Interviewer: The target is an ArsR/SmtB family metalloregulator, a transcription factor from Actinomycetota. Its sequence is: MNDADAVFAALADGTRRELLRAIATSGPTTATQLASTRHITRQAVAKHLSVLSDAGLVSGHRDGREVRFHADTEPLAAAREWIDATGAAWDRRLGRLRDLLNGPE

The starting binder is an antibody Fv, numbered sequentially along each chain: VH: QVQLQESGPGLVKPSQTLSLTCSFSGFSSSYRSLDIGWIRQPSGKGLEWLAHIDKDDDKYYNPSLKSRLTISKDTSKNQVSLKITSVTAADTAVYFCARMQQAFFMYESWGQGTLVTVSS VL: DIQMTQSTSSLSASVGDRVTITCRASQSIDKQLNWYQQKPGKAVKLLIYWADVLESGVPSRFSGSGSGTDYTLTISSLQQEDFATYFCQQSWIPPVTFGQGTKLEIK

Where does it sit?

Designer: Mainly on the target's helical stretch from Arg42 to Asp54 and the neighbouring strands carrying Arg62, Val67 and Phe69. All structures and binding effects here are predicted, and none are measured.

Interviewer: What's the binding outcome of VH Ala103→Gly, in CDR-H3?

Designer: A large predicted reduction. The alanine rests against target Phe69, and with glycine the binder has no reliable pose. Losing the methyl group probably removes packing and makes the loop more flexible.

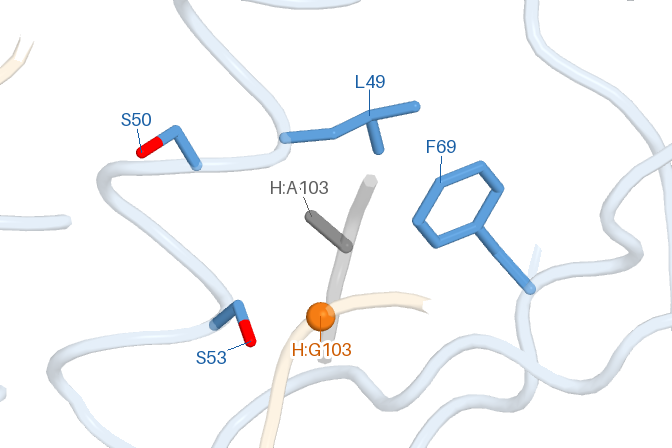
VH Ala103→Gly, with the old side chain gray, the new one orange, and target residues, including Ser53 and Phe69, blue. The close-ups each come from a single predicted structure, whose polar contacts are dashed; the text goes by what most predictions agree on, which may be fewer bonds.

Interviewer: Does VL Val53→Thr, in CDR-L2, improve binding?

Designer: No, predicted binding is far worse. Valine lies against target Gln43 and Ala46, while the variant cannot be placed with confidence. Threonine has nearly the same shape, so its polar hydroxyl is the likely problem.

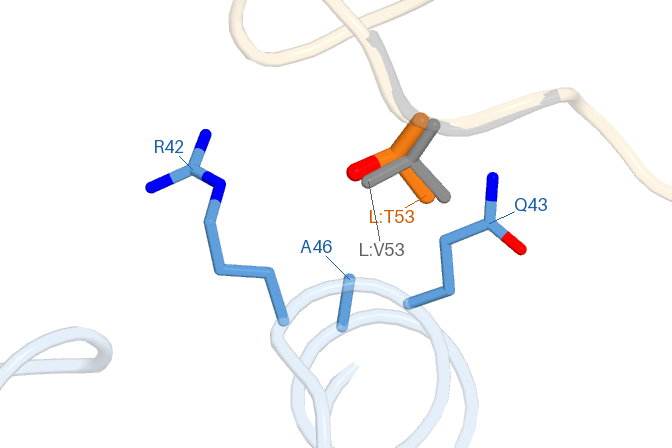
VL Val53→Thr, laid onto the parent's pose, with target Arg42, Gln43 and Ala46.

Interviewer: Would VH Tyr31→Arg/VL Tyr49→Phe/VL Asp52→Asn bind any differently from the parent?

Designer: Yes, more weakly, by prediction. In the parent, VH Tyr31 grazes target Asp54, the framework residue VL Tyr49 hydrogen-bonds to target Ser50, and VL Asp52 forms a salt bridge with target Arg42. The edits remove the hydroxyl and charge behind those bonds, but the new pose is uncertain and no single edit can be blamed.

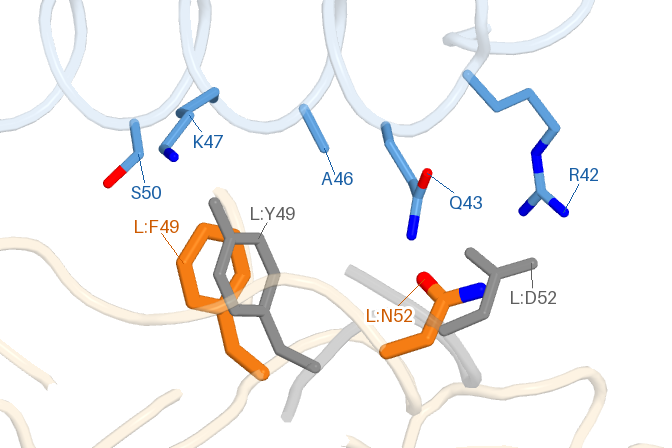
VL Tyr49→Phe/Asp52→Asn near target Arg42, Ala46 and Ser50.

Interviewer: If VL Pro94→Glu, in CDR-L3, were built, would it beat the parent?

Designer: Most likely yes, by a wide predicted margin. Proline only leans on target Arg62, whereas glutamate forms a salt bridge with it, and that charge pairing plausibly explains the gain. VL Trp92 also picks up contact with target Val67. This variant becomes the parent.

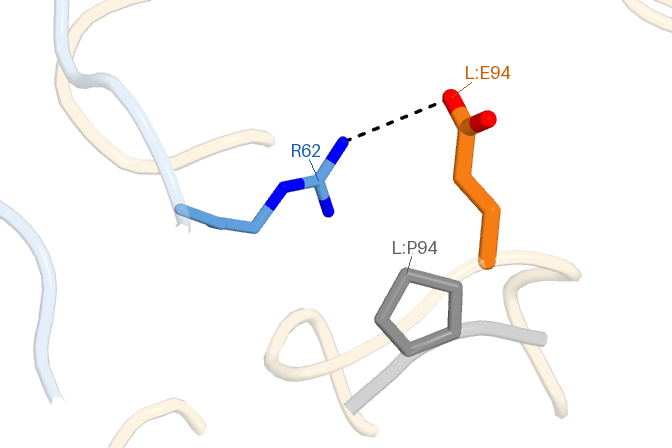
VL Pro94→Glu beside target Arg62.

Interviewer: Is VH Ser33→Lys, in CDR-H1, expected to increase affinity?

Designer: No, a decrease is expected. Serine just brushes target Asp54, and lysine finds no lasting partner despite its positive charge. Elsewhere some contacts form, while VL Gln32 and Trp92 leave target Val67. The local contacts don't explain the decrease.

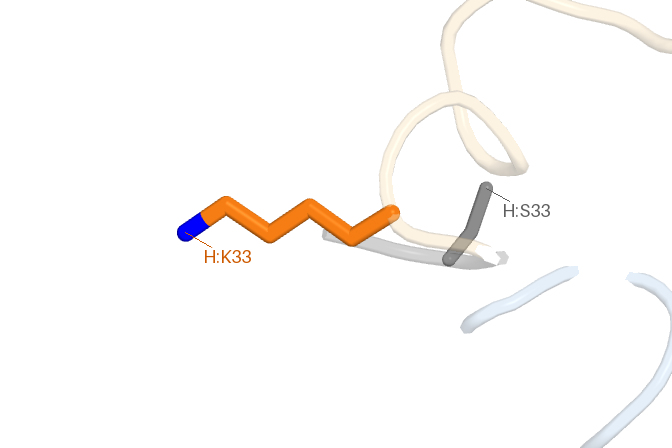
VH Ser33→Lys, with the parent laid onto the variant's pose and no target residue near enough to draw.

Interviewer: Could VH Phe105→Tyr, in CDR-H3, cost the binder some grip?

Designer: Yes, the modelled grip loosens sharply. Phenylalanine sits against target Gly60, Arg62 and Val67. Tyrosine keeps the latter two and hydrogen-bonds to the Gly60 backbone, but VH Gln102 loses its own backbone bond there. The new hydroxyl may displace a more useful interaction.

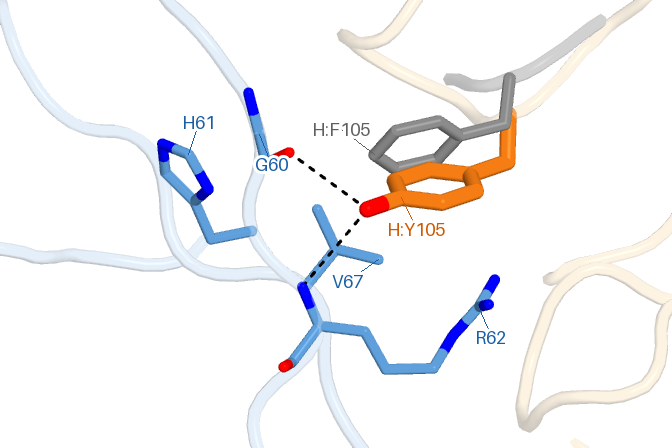
VH Phe105→Tyr with target Gly60, Arg62 and Val67.

Interviewer: What does VL Val53→Asn do to binding?

Designer: It brings a large predicted reduction. Valine's packing against target Gln43 and Ala46 gives way to an uncertain pose. As with threonine, a polar group seems ill suited to this patch of helix.

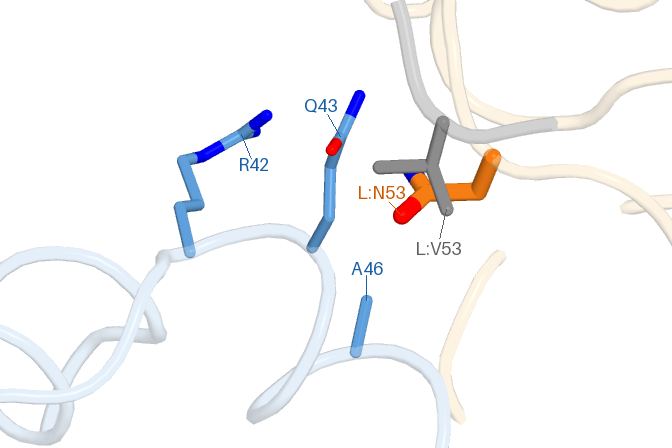
VL Val53→Asn with target Arg42, Gln43 and Ala46.

Interviewer: Does VL Asp52→Ser/Val53→Ile/Trp92→Phe improve binding?

Designer: No, it makes predicted binding much worse. The parent's aspartate pairs with target Arg42, its valine meets the helix, and its tryptophan covers target Gly64 through Val67. With all three changed there is no dependable pose, and their effects can't be separated.

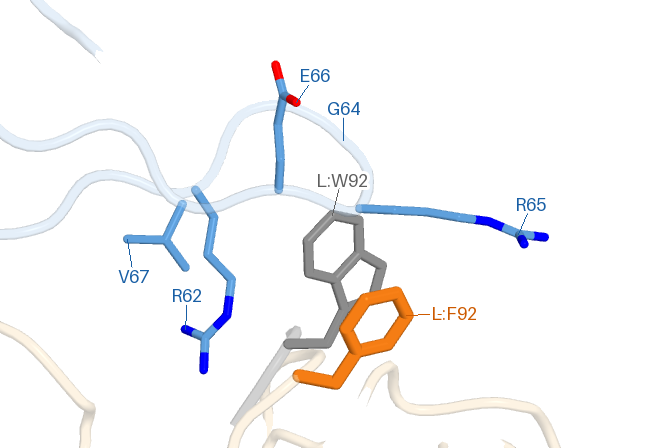
VL Trp92→Phe with target Arg62 and Gly64 through Val67.

Interviewer: Would VH Phe27→Val/VH Ser28→Tyr/VL Glu94→Val bind any differently?

Designer: Yes, it is predicted to bind more weakly. VH Val27 reaches target Met1, where phenylalanine had no stable contact, but VH Tyr28 gives up serine's hydrogen bond to target Asp3. VL Val94 loses the salt bridge to target Arg62, a plausible contributor that this variant doesn't isolate.

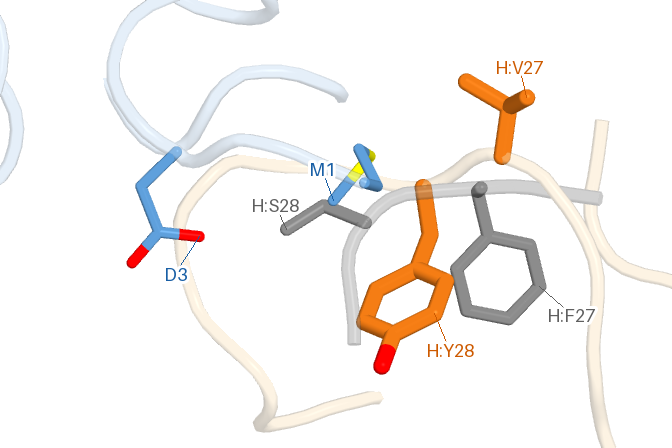
VH Phe27→Val/Ser28→Tyr with target Met1 and Asp3.

Interviewer: Assuming VL Val53→Leu were built, would it beat the parent?

Designer: Probably not; it is predicted to fall short. Leucine keeps target Gln43 and Ala46 and adds Arg42, yet VH Gln102 loses its backbone bond to target Gly60. The longer side chain may shift the binder, so being nonpolar seems insufficient here.

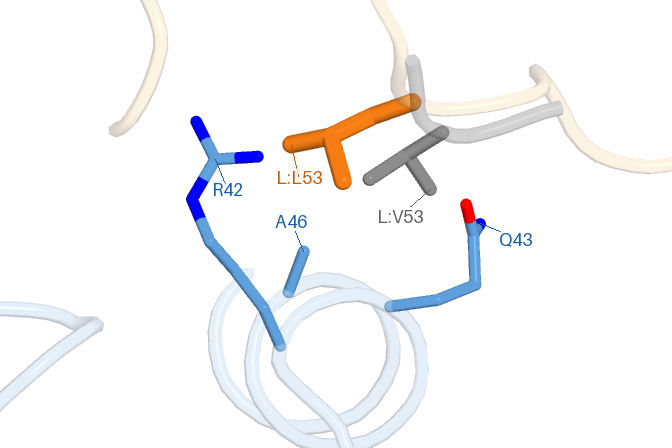
VL Val53→Leu with target Arg42, Gln43 and Ala46.

Interviewer: Is VL Lys31→Trp, in CDR-L1, expected to increase affinity?

Designer: No, a large decrease is expected. Lysine sits near the similarly charged target Arg42, and tryptophan replaces that apparent repulsion with packing. However, VH Ala103 loses its backbone hydrogen bond to target Ser53, and VL Tyr49 leaves target Ala46. The bulky ring may disturb more than it relieves.

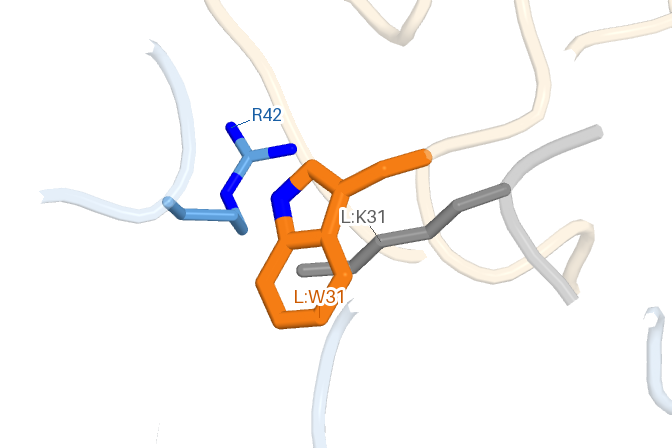
VL Lys31→Trp beside target Arg42.

Interviewer: Could VH Phe104→Tyr/VH Glu108→Ser/VL Trp92→Tyr cost some grip?

Designer: Yes, the computed grip loosens greatly. VH Phe104 nestles among target Ala31, Ala46, Leu49 and Phe69, and tyrosine keeps only Ala46 and Phe69. VH Ser108 removes a negative charge near target Asp54. VL Tyr92 trades its packing for a backbone bond to target Arg62, and VL Glu94 loses its salt bridge. A hydroxyl may suit the nonpolar pocket poorly, but any of the edits could contribute.

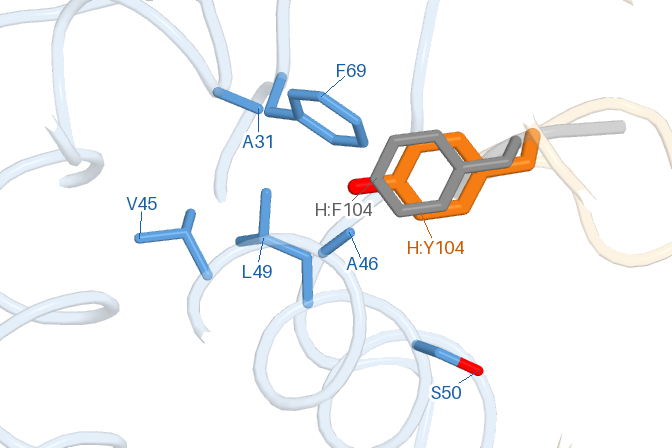
VH Phe104→Tyr among target Ala31, Ala46, Leu49 and Phe69.

Interviewer: What's the binding outcome of VH Ala103→Phe/Phe105→Trp/Glu108→Arg?

Designer: A steep predicted reduction. The parent's alanine contacts target Ser53 and Phe69, and its phenylalanine lies on the strands, but the variant has no trustworthy pose. Arginine could in principle complement target Asp54 better than glutamate, while the larger rings may crowd CDR-H3. The cause remains unresolved.

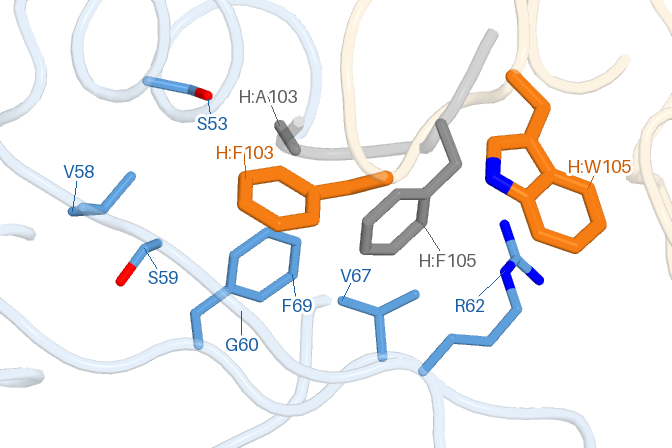
VH Ala103→Phe/Phe105→Trp with target Ser53, Gly60, Val67 and Phe69.

Interviewer: Does VL Trp50→Tyr/Leu54→Tyr/Trp92→Leu improve binding?

Designer: Yes, predicted binding improves. VL Tyr50 keeps target Ala31, Arg42 and Ala46 while releasing Thr32 and Val45. VL Tyr54, like the leucine, hardly reaches the target. VL Leu92 still covers target Gly64 through Glu66, though not Val67. Elsewhere some packing is lost, but VH Arg32 gains a backbone bond with target Asp54 and contact with target Ala55. Smaller side chains in place of the tryptophans may let the binder settle better, though no edit earns the credit alone. All three join the parent.

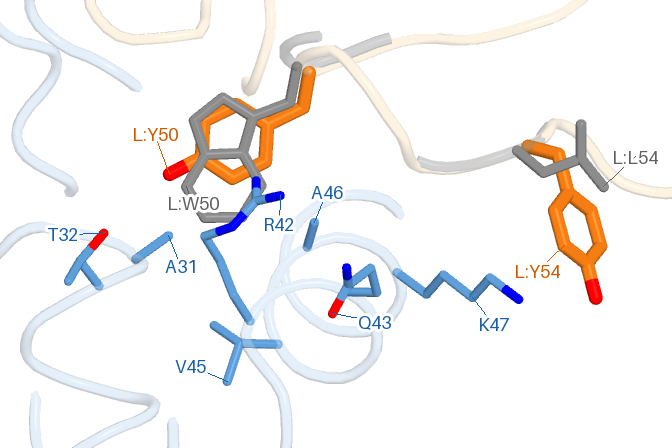
VL Trp50→Tyr/Leu54→Tyr with target Ala31, Arg42, Ala46 and Lys47.

Interviewer: Would VH Ser30→Trp/VH Phe104→Val/VL Val53→Tyr bind differently from this parent?

Designer: Yes, far more weakly in the prediction. The serine skims target Ala6, Asp54 and Ala55, the phenylalanine fills the nonpolar pocket, and the valine now meets target Gln43 and Lys47. The variant's placement is uncertain. An underfilled pocket or the added bulk could be responsible.

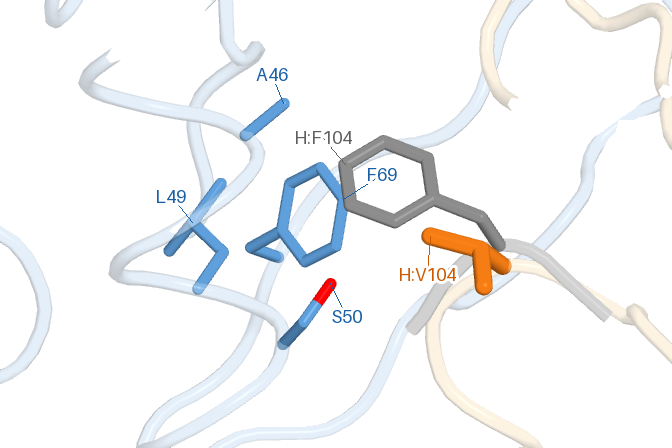
VH Phe104→Val, laid onto the parent's pose, with target Ala46, Leu49 and Phe69.

Interviewer: If VL Val53→Tyr were built alone, would it beat the parent?

Designer: Probably not; it is expected to fall far short. Tyrosine exchanges target Gln43 and Lys47 for Arg42 and Ala46, and hydrogen-bonds to that arginine. Meanwhile VL Lys31 stops packing against target Arg42, and VH Tyr31 against target Asp54. As with leucine, extra size appears to unsettle the fit.

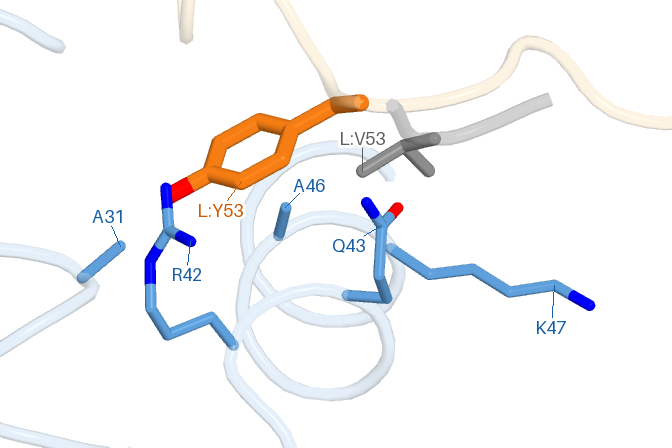
VL Val53→Tyr with target Arg42, Gln43, Ala46 and Lys47.

Interviewer: Is VH Phe105→Pro expected to increase affinity?

Designer: No, a large decrease is expected. Of target Gly60, Arg62 and Val67, proline retains only Arg62, and VH Gln102 loses its backbone bond to target Gly60. Proline probably covers too little surface and may also distort the loop.

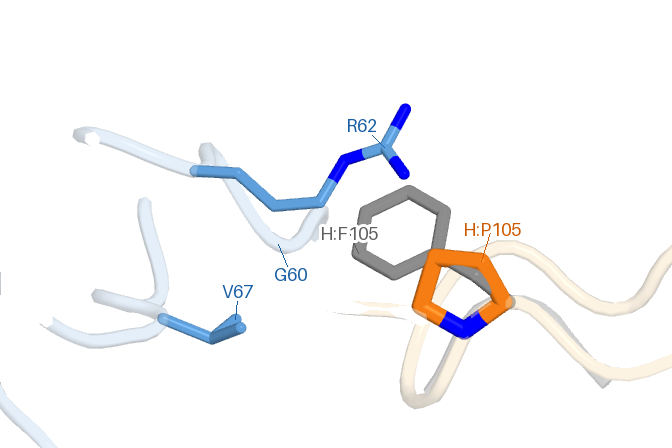
VH Phe105→Pro with target Gly60, Arg62 and Val67.

Interviewer: Could VH Arg32→Lys, in CDR-H1, cost some grip?

Designer: No, the predicted grip stays about as before. Arginine forms a salt bridge with target Glu74, bonds to the backbones of target Asp3 and Asp54, and touches target Ala6, Ala55 and Pro75. Lysine keeps only the salt bridge, which suggests the other contacts add little. The parent retains arginine.

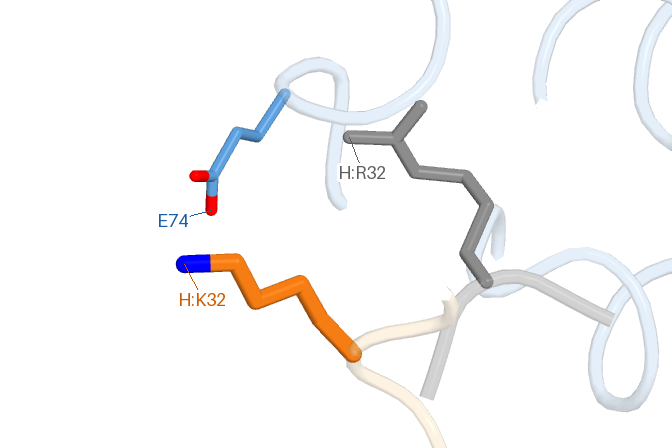
VH Arg32→Lys beside target Glu74, with the parent laid onto the variant's pose.

Interviewer: Which design ranks highest overall?

Designer: The one carrying VL Trp50→Tyr/Leu54→Tyr/Trp92→Leu/Pro94→Glu. It has a confidently modelled interface and is predicted to bind far better than the start. Its sequence is: VH: QVQLQESGPGLVKPSQTLSLTCSFSGFSSSYRSLDIGWIRQPSGKGLEWLAHIDKDDDKYYNPSLKSRLTISKDTSKNQVSLKITSVTAADTAVYFCARMQQAFFMYESWGQGTLVTVSS VL: DIQMTQSTSSLSASVGDRVTITCRASQSIDKQLNWYQQKPGKAVKLLIYYADVYESGVPSRFSGSGSGTDYTLTISSLQQEDFATYFCQQSLIEPVTFGQGTKLEIK

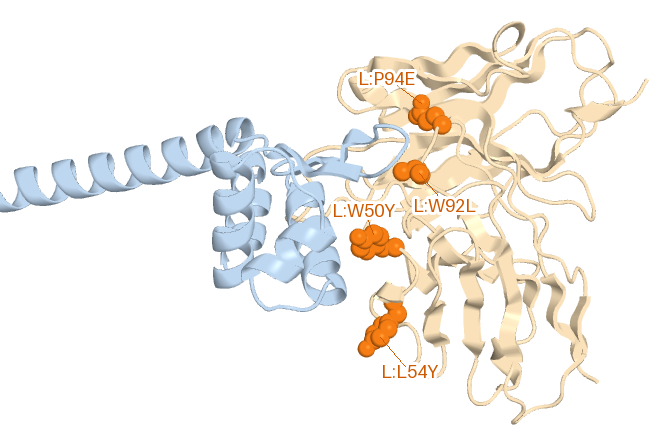
The whole final complex, with the target pale blue, the binder pale orange, and side chains that differ from the start as orange spheres.

Interviewer: So what does this target want from a binder?

Designer: The predictions favor a closely fitted, nonpolar CDR-H3. That means alanine over glycine at VH 103, and phenylalanine over tyrosine or proline at VH 105, with the backbone bond from VH Gln102 to target Gly60 intact. VH Phe104 occupies the pocket formed by target Ala46, Leu49 and Phe69, although its replacements appear only alongside other edits.

Around that core, they favor opposite charges, most clearly glutamate at VL 94 facing target Arg62. The best design also pairs VL Asp52 with target Arg42, VH Arg99 with target Asp54, and VH Arg32 with target Glu74, where lysine serves about equally. Tyrosines at VL 50 and 54 with leucine at VL 92 are favored as a set.

At VL 53 they favor compact, nonpolar valine over polar or larger side chains. They also disfavor tryptophan at VL 31, lysine at VH 33, and edits that add a local contact while disturbing the backbone bonds between CDR-H3 and the target.